# Side-chain substitutions in a minibinder for a DUF721 domain-containing protein

The surface that this binder covers has two parts. Near the amino terminus of the target, a DUF721 domain-containing protein, helices present leucines and a phenylalanine bordered by charged side chains. Further along the chain, strands and loops offer a more polar face. The binder, a helical miniprotein of 69 residues, meets these regions with its second and third helices and nearby loops.

Target sequence: MSFSKLKKILNSKGHDNLENLLQRAKDTEILNKFLIRNLDDDISSHIVSCSLNKNGNLTVFCDSSAWLAKLRYQKNTILEIVRQKYPHAANCEIKITGNTAKN

Starting binder sequence: HKSEKEELKELAKEAKEKIDDSNREIRILILFFQNVALLDDGGDDEFREFFEENFDLFKEILKAILKNQ

A model of the two together, with the target as the first chain:
């Protein structure tokens, strides 16, 4: 299925904001790929996702408490990597995802 | 709210398993929904409001993808 077909289907149901949603999804993918590509593979394999809001708050989600501690020691490095592409990034917080690997 | 996240997670997983790689924009949307479903209330208020306001739209997108696979 193509995006044009999906857009036509959703427009017929009264949803006309699909292109804005796709752009937000593309921006999220770009940010996540940029960060992962600029970190060592050992570190990046434990990052589940990250987000950056318009206030400059970067949040990085990891998959374990051990990596939460390790990534917190690298917050400034992570922030400076992101600032290379997103100069408005002002601070970084590391959080563990609610969906832990124990399940 | 938590059951909504689980519903989205299952729909996105099913869509990813059934869609071919030639639909890059559709794949980007599916991966985005998987990430949204994994994020807890630990995101900021902007993201949580975005999810709550758009959950029905996310479901309609995934159902349309699945029906037209």

All structures and outcomes here come from computation, and none from experiment. Each trial alters the running best, initially the starting binder, and is compared with it.

## Trial 1: p.Leu57Gln

Leu57, in the binder's third helix, rests against the target's His15. With p.Leu57Gln in place, the binder appears in the prediction to match the running best, which is retained.

Glutamine keeps the His15 contact and hydrogen-bonds to the target's Asn17, while the binder's Phe32 and Phe33 lose some packing. The gain and losses may cancel.

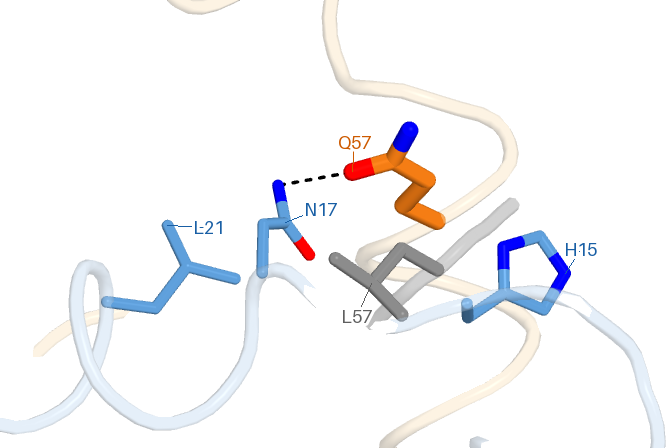
The p.Leu57Gln site near His15, Asn17 and Leu21, with the old side chain gray, the new one orange and target residues blue. Each close-up shows one of several predicted models, with close polar atoms joined by dashes; the discussion ignores those that don't recur across predictions.

## Trial 2: p.Phe58Tyr

The binder's neighboring Phe58 packs against the target's Leu21. Swap in p.Phe58Tyr and the predicted binding ends up much like that of the running best, so phenylalanine stays.

Tyrosine finds no lasting contact with the target. Elsewhere some packing is lost or rearranged, and the binder's Asn35 gains hydrogen bonds to the target's Ser49 and Ser51, which may compensate.

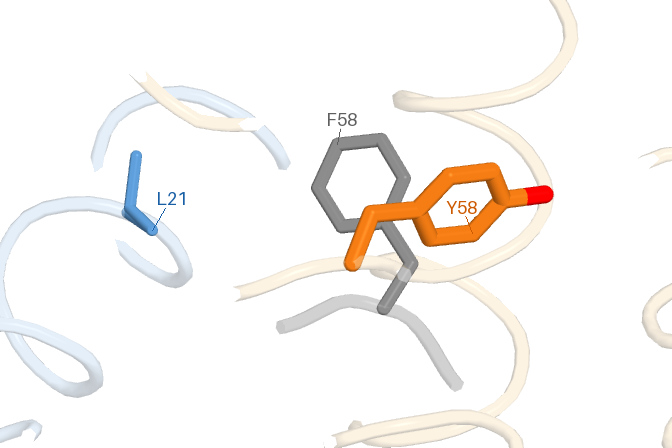
The p.Phe58Tyr substitution beside the target's Leu21.

## Trial 3: p.Leu38Asn

Leu38, at the end of the binder's second helix, touches the target's Asn99. Following p.Leu38Asn, the binder is predicted to bind about as strongly as before, and the substitution is set aside.

Asparagine only grazes the target's Phe61, Thr97 and Gly98, while the binder's Asn35 hydrogen-bonds to the target's Ser49. The greasy leucine side chain seems to contribute little that cannot be replaced.

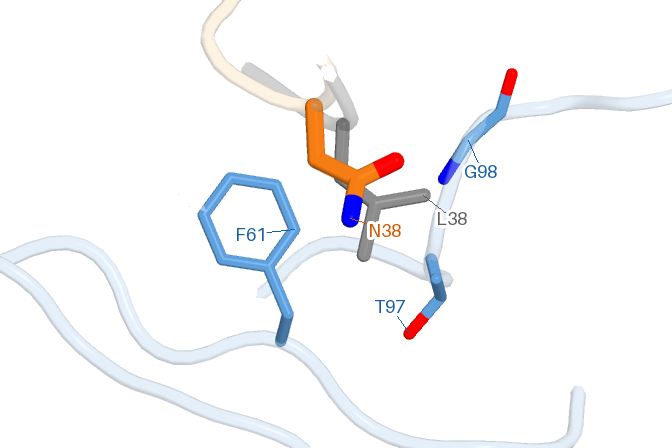
An overlay of p.Leu38Asn near the target's Phe61, Thr97 and Gly98.

## Trial 4: p.Asp44Gln

Asp44, in the loop between the binder's second and third helices, hydrogen-bonds to the target's Asn53. The p.Asp44Gln variant is computed to be probably far looser than the running best and is discarded.

No reliable bound arrangement emerges, so new contacts cannot be assigned. Glutamine is longer than aspartate and uncharged, and either difference could disturb the hydrogen bond or the shape of the loop.

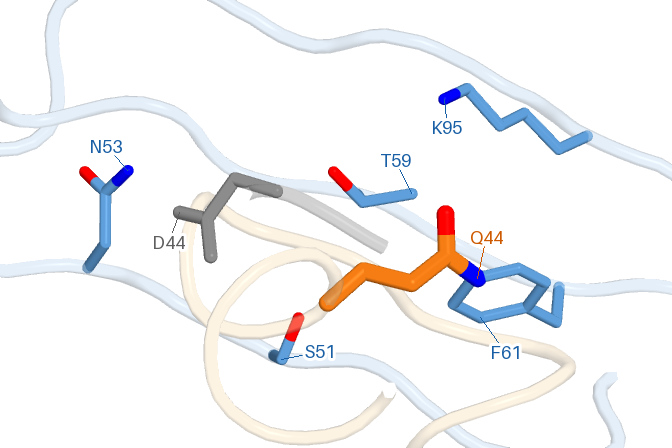
An overlay of p.Asp44Gln near the target's Ser51, Asn53, Thr59, Phe61 and Lys95.

## Trial 5: p.Leu38Ile

Here the binder's Leu38, which contacts the target's Asn99, becomes its branched isomer. The modelled interface after p.Leu38Ile is plausibly as stable as before, and the running best is unchanged.

Isoleucine leans on the target's Phe61 instead, apparently exchanging one modest contact for another.

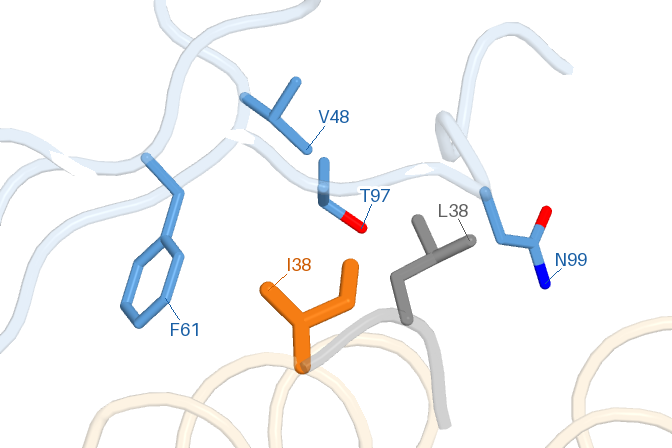
The p.Leu38Ile site with the target's Val48, Phe61, Thr97 and Asn99.

## Trial 6: p.Glu25Ala

Glu25, early in the binder's second helix, lies against the target's Phe3 and Leu22. With alanine there, the design is predicted to be a much poorer binder than the running best and is dropped.

The model cannot place this variant with confidence. Alanine removes both the carbon chain that provided packing and a negative charge near the target's Lys26, and this trial cannot separate the two losses.

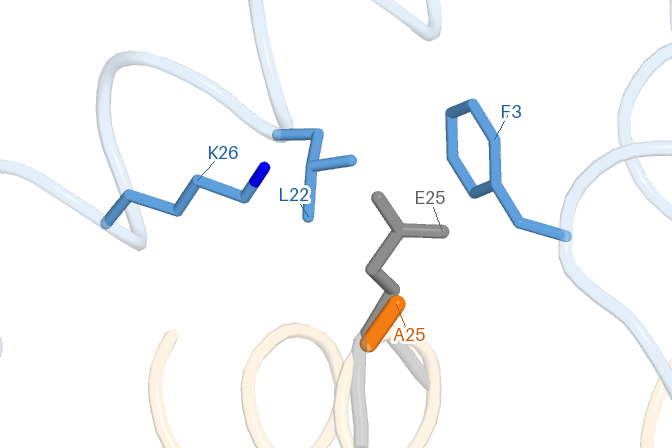
An overlay of p.Glu25Ala beside the target's Phe3, Leu22 and Lys26.

## Trial 7: p.Phe32Ile

The ring of the binder's Phe32 spans Leu21, Arg24, Ala25 and Thr28 on a target helix. With p.Phe32Ile in place, the binder is expected to underperform the running best by a wide margin, so the ring is kept.

The bound position becomes uncertain. Isoleucine is still hydrophobic, but its smaller, branched side chain probably cannot cover successive helical turns as a flat ring does.

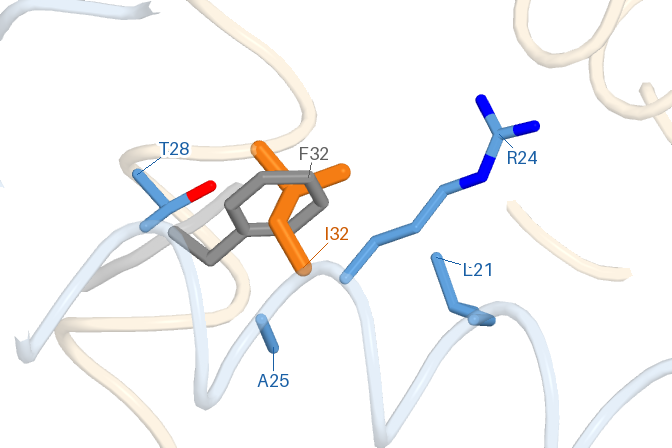
The p.Phe32Ile site against the target's Leu21, Arg24, Ala25 and Thr28.

## Trial 8: p.Glu25Lys

This substitution reverses the charge of the binder's Glu25, which packs against the target's Phe3 and Leu22. Swap in p.Glu25Lys and the design ends up a far weaker binder in the prediction. It is not adopted.

No dependable complex is found. Lysine has ample carbon chain for packing, so charge is the likelier problem: its amino group could repel the target's Lys26.

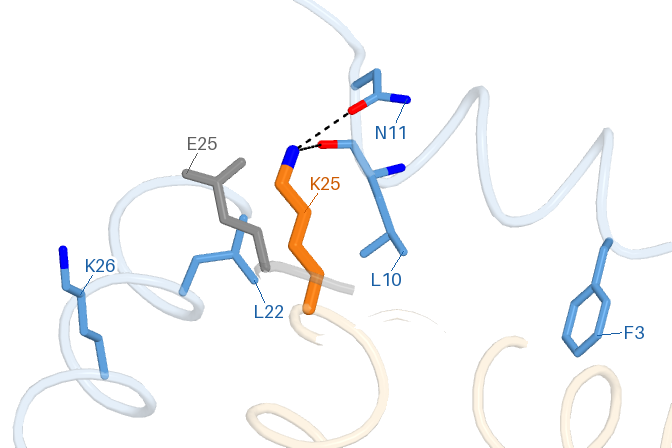
The p.Glu25Lys site with the target's Phe3, Leu10, Asn11, Leu22 and Lys26.

## Trial 9: p.Gly42Ser

Gly42, in a binder loop, hydrogen-bonds through its backbone to the target's Lys95. Following p.Gly42Ser, computed binding is about as strong as before, and glycine remains.

The hydrogen bond survives, as it can when the backbone supplies it, and serine also touches the target's Phe61. The loop seems to have room for a small side chain without profiting from it.

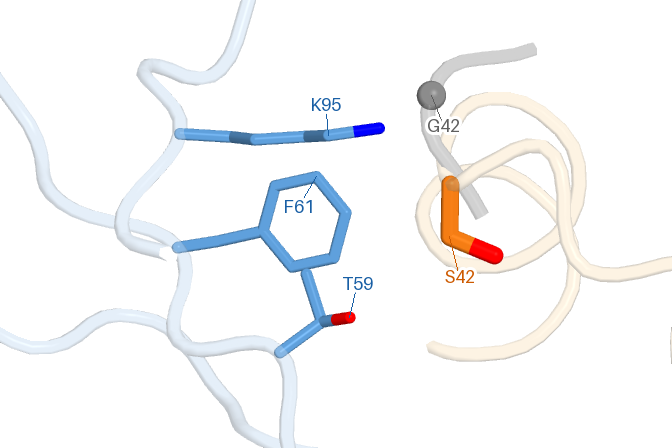
The p.Gly42Ser site near the target's Thr59, Phe61 and Lys95.

## Trial 10: p.Leu29Asn

Leu29, in the binder's second helix, nestles among the target's Phe3, Leu21 and Leu22. The prediction marks p.Leu29Asn as probably much looser than the running best, and it goes no further.

The variant has no well-defined placement on the target. An amide in this oily patch would give up hydrogen bonds to water with few replacements available, a likely reason why asparagine is tolerated at binder position 38 but not here.

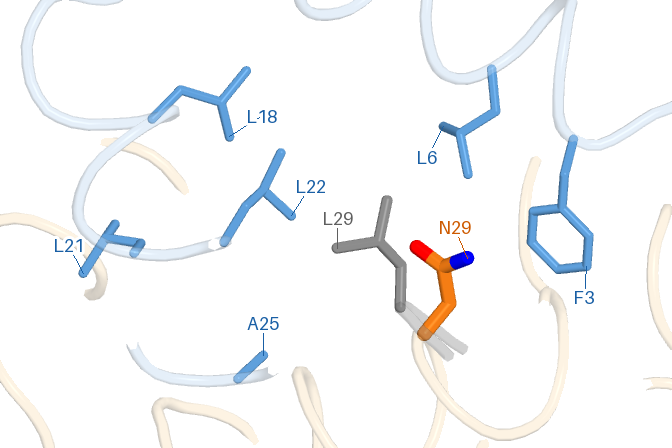
The p.Leu29Asn site amid the target's Phe3, Leu6, Leu18, Leu21, Leu22 and Ala25.

## Trial 11: p.Leu38Phe

An aromatic ring now replaces the binder's Leu38, next to the target's Asn99. The predicted interface after p.Leu38Phe is plausibly no more or less stable, so the running best stands.

Phenylalanine keeps Asn99 and reaches the target's Val48, while the binder's Glu60 picks up the target's His15. Polar, branched and aromatic replacements all fare alike, suggesting that position 38 is a permissive edge of the interface.

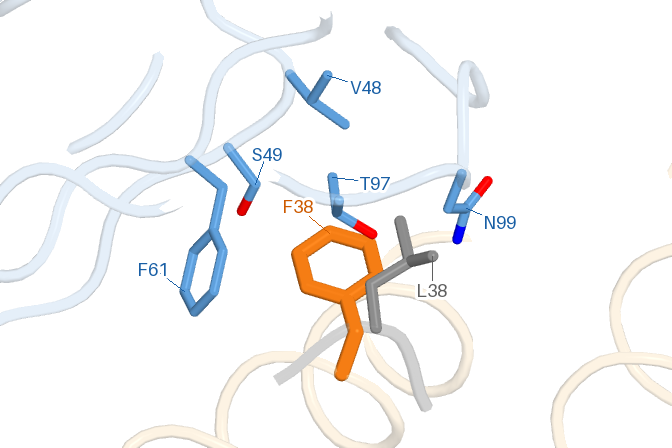
An overlay of p.Leu38Phe near the target's Val48, Ser49, Phe61, Thr97 and Asn99.

## Trial 12: p.Lys9Gln, p.Glu25Met and p.Asn68Leu

The binder's Lys9 only brushes the target's Asn99, its Glu25 lies on Phe3 and Leu22, and its Asn68 meets Met1, Lys5 and Ile9. With all three replaced, the design is computed to be a much poorer binder and is rejected.

No trustworthy arrangement of the partners results. Losing the acid at position 25 would fit the alanine and lysine results, but the other substitutions may share the responsibility.

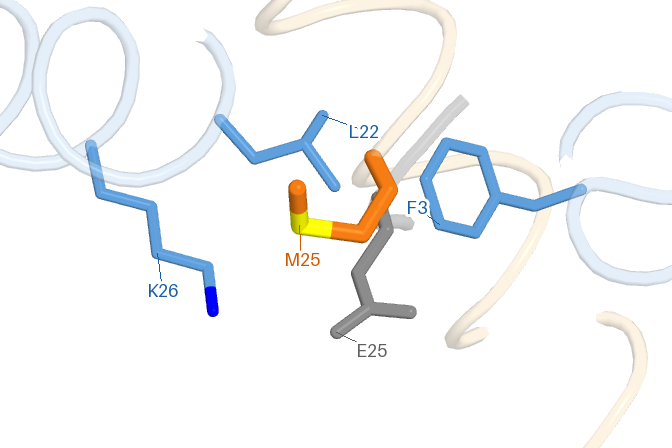
The p.Glu25Met site beside the target's Phe3, Leu22 and Lys26.

## Trial 13: p.Ile26Trp, p.Phe32Arg and p.Phe50Tyr

The binder's Ile26 contacts the target's Ser2, Phe3 and Leu6. Its Phe32 covers the helix around the target's Leu21 and Ala25, and its Phe50 rests on the target's Arg24. With these substitutions in place, predicted binding falls far short of the running best, and none is kept.

The model settles on no convincing complex. Tryptophan may crowd its site, and arginine puts a positive charge near the target's Arg24, but no individual effect can be isolated.

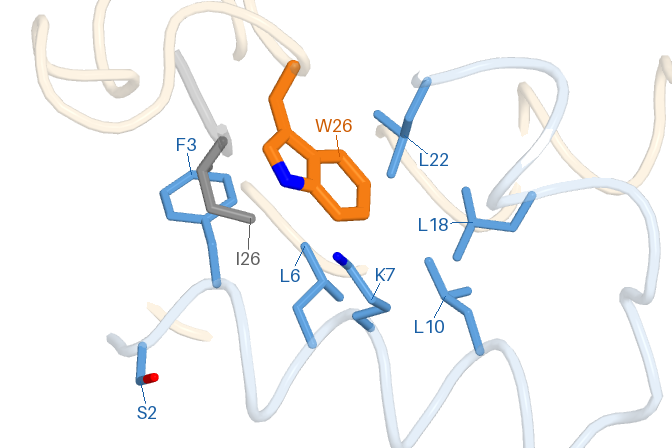
The p.Ile26Trp site with the target's Ser2, Phe3, Leu6, Lys7, Leu10, Leu18 and Leu22.

## Trial 14: p.Glu25Asp

This substitution shortens the binder's Glu25, on the target's Phe3 and Leu22, while preserving its charge. Swap in p.Glu25Asp and the design is predicted to bind much like the running best, which stays in place.

Aspartate retains both contacts and forms a salt bridge with the target's Lys26, though the binder's Leu38 slips off Asn99. Of the replacements tried at position 25, only the acid is tolerated, suggesting that charge matters more than length.

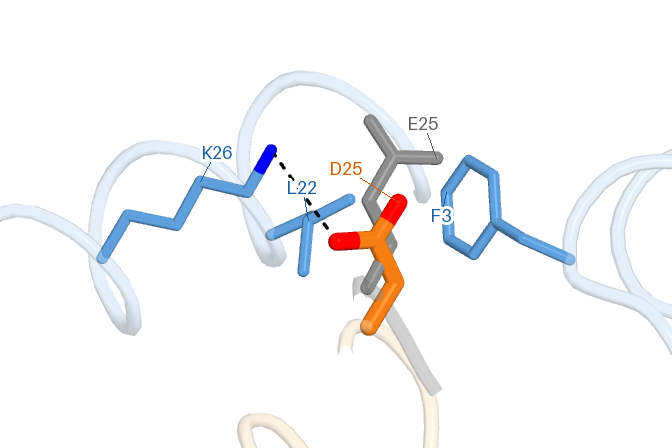
The p.Glu25Asp site beside the target's Phe3, Leu22 and Lys26.

## Trial 15: p.Asn23Gln, p.Phe47Asp and p.Ile61Thr

The binder's Asn23 touches the target's Met1 and hydrogen-bonds to its backbone. The binder's Phe47 scarcely reaches the target's Arg24, and its Ile61 packs against Leu10 and Leu18. Following these substitutions, the binder is predicted to bind far more strongly and becomes the running best.

Gln23 preserves the Met1 interactions, Asp47 hydrogen-bonds to the target's Asn53, and Thr61 sits against Leu6 and Leu18. Elsewhere, the binder's Asn35 hydrogen-bonds to the target's Ser49 and the backbone of Cys50, and its Glu25 touches Lys26. Some contacts disappear, including the bond from the binder's Gly42 to Lys95.

Trading an underused hydrophobic ring for a hydrogen-bonding partner is an attractive explanation, but the credit belongs to the set as a whole.

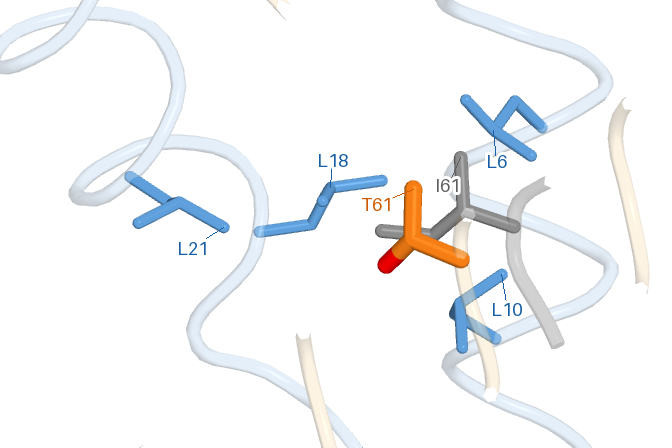
The p.Ile61Thr site with the target's Leu6, Leu10, Leu18 and Leu21.

## Trial 16: p.Asp40Gly, p.Asp44Ser and p.Glu46Pro

In the new running best, Asp40 forms a salt bridge with the target's Lys95, Asp44 hydrogen-bonds to Asn53, Asn55 and Asn57, and Glu46 rests on Lys54. Replacing all three gives a design computed to be probably looser, and it is not carried forward.

Gly40 holds no steady contact, Ser44 merely skims Lys95, and Pro46 hardly meets Asn53 and Asn57. The binder's Asp47 also loses its hydrogen bond to Asn53, although Gly42 regains its bond to Lys95. The acids probably support a polar network, but their separate contributions are unresolved.

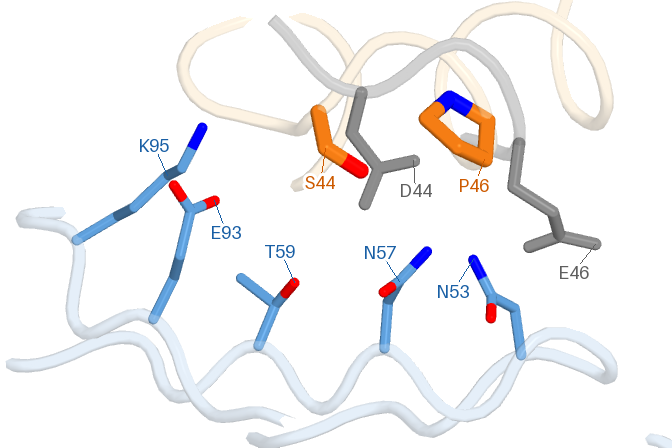
An overlay of p.Asp44Ser and p.Glu46Pro near the target's Asn53, Asn57, Thr59, Glu93 and Lys95.

## Trial 17: p.Leu57Glu

The binder's Leu57 now contacts the target's His15, Asn17 and Leu21. The modelled interface after p.Leu57Glu is plausibly much less stable, so leucine is retained.

The variant cannot be docked with any certainty. Since the similarly sized glutamine was tolerated, the cost may come from partly burying a charge beside Leu21. The comparison is imperfect, because glutamine was tested in the starting binder.

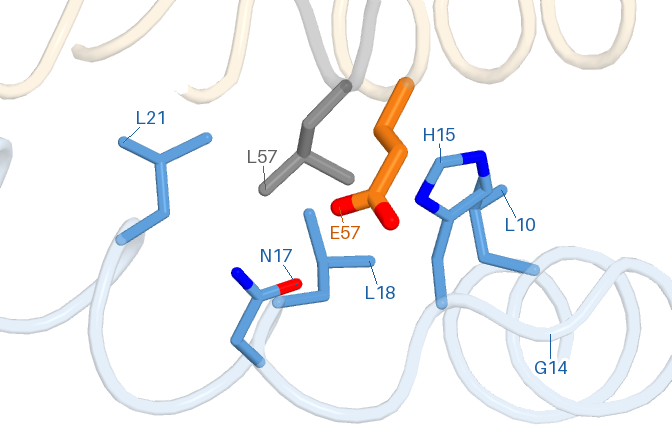
An overlay of p.Leu57Glu near the target's Leu10, Gly14, His15, Asn17, Leu18 and Leu21.

## Trial 18: p.Ile26Leu

The binder's Ile26 packs against the target's Phe3 and Leu6. With leucine there, the design is predicted to be a better binder and becomes the running best.

Leu26 contacts the target's Met1 instead, and the binder's Thr61 gains Leu10. Meanwhile its Gln23 and Glu25 lose packing against Met1 and Lys26, respectively. These exchanges do not clearly explain the gain, though leucine's greater preference for helices may help.

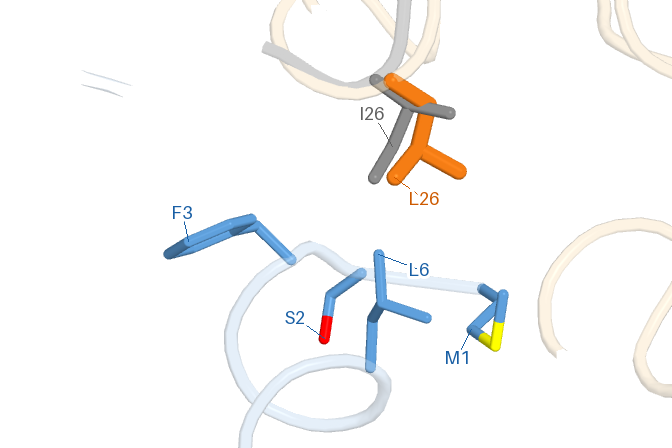
The p.Ile26Leu site with the target's Met1, Ser2, Phe3 and Leu6.

## The resulting design

The best design overall carries p.Asn23Gln, p.Ile26Leu, p.Phe47Asp and p.Ile61Thr. Its interface is modelled with confidence, and it is predicted to bind far better than the starting binder.

Final binder sequence: HKSEKEELKELAKEAKEKIDDSQRELRILILFFQNVALLDDGGDDEDREFFEENFDLFKETLKAILKNQ

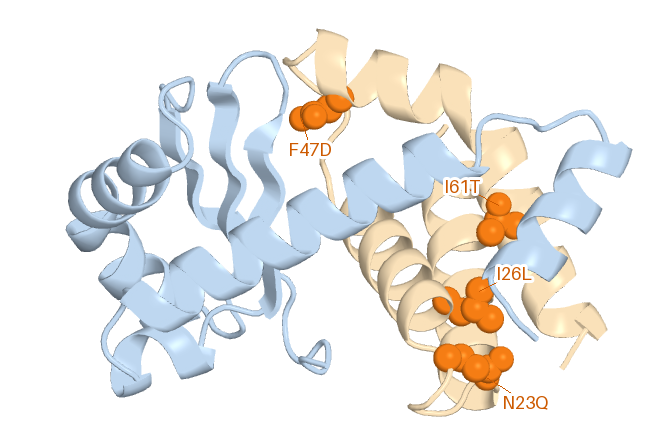
The whole final complex, with the target pale blue, the binder pale orange and the side chains that differ from the start as orange spheres.

## What this target wants from a binder

On the target's helices, the predictions favor a hydrophobic center: leucine at binder position 29 against Phe3, Leu21 and Leu22, and phenylalanine at 32 across Leu21, Arg24, Ala25 and Thr28. Beside it, they favor an acid at binder position 25, where the final glutamate pairs with the target's Lys26, and leucine over isoleucine at 26.

On the polar face, they favor keeping the binder's Asp44 against the target's Asn53, Asn55 and Asn57, supported by acids at 40 and 46. The binder's Gln23, Asp47 and Thr61 are favored as a group. Binder positions 38, 42 and 58 tolerate the replacements tried, without predicted benefit.

The predictions argue against a polar amide at binder position 29, trading the ring at 32 for isoleucine, removing or reversing the charge at 25, glutamine at 44 and a negative charge at 57.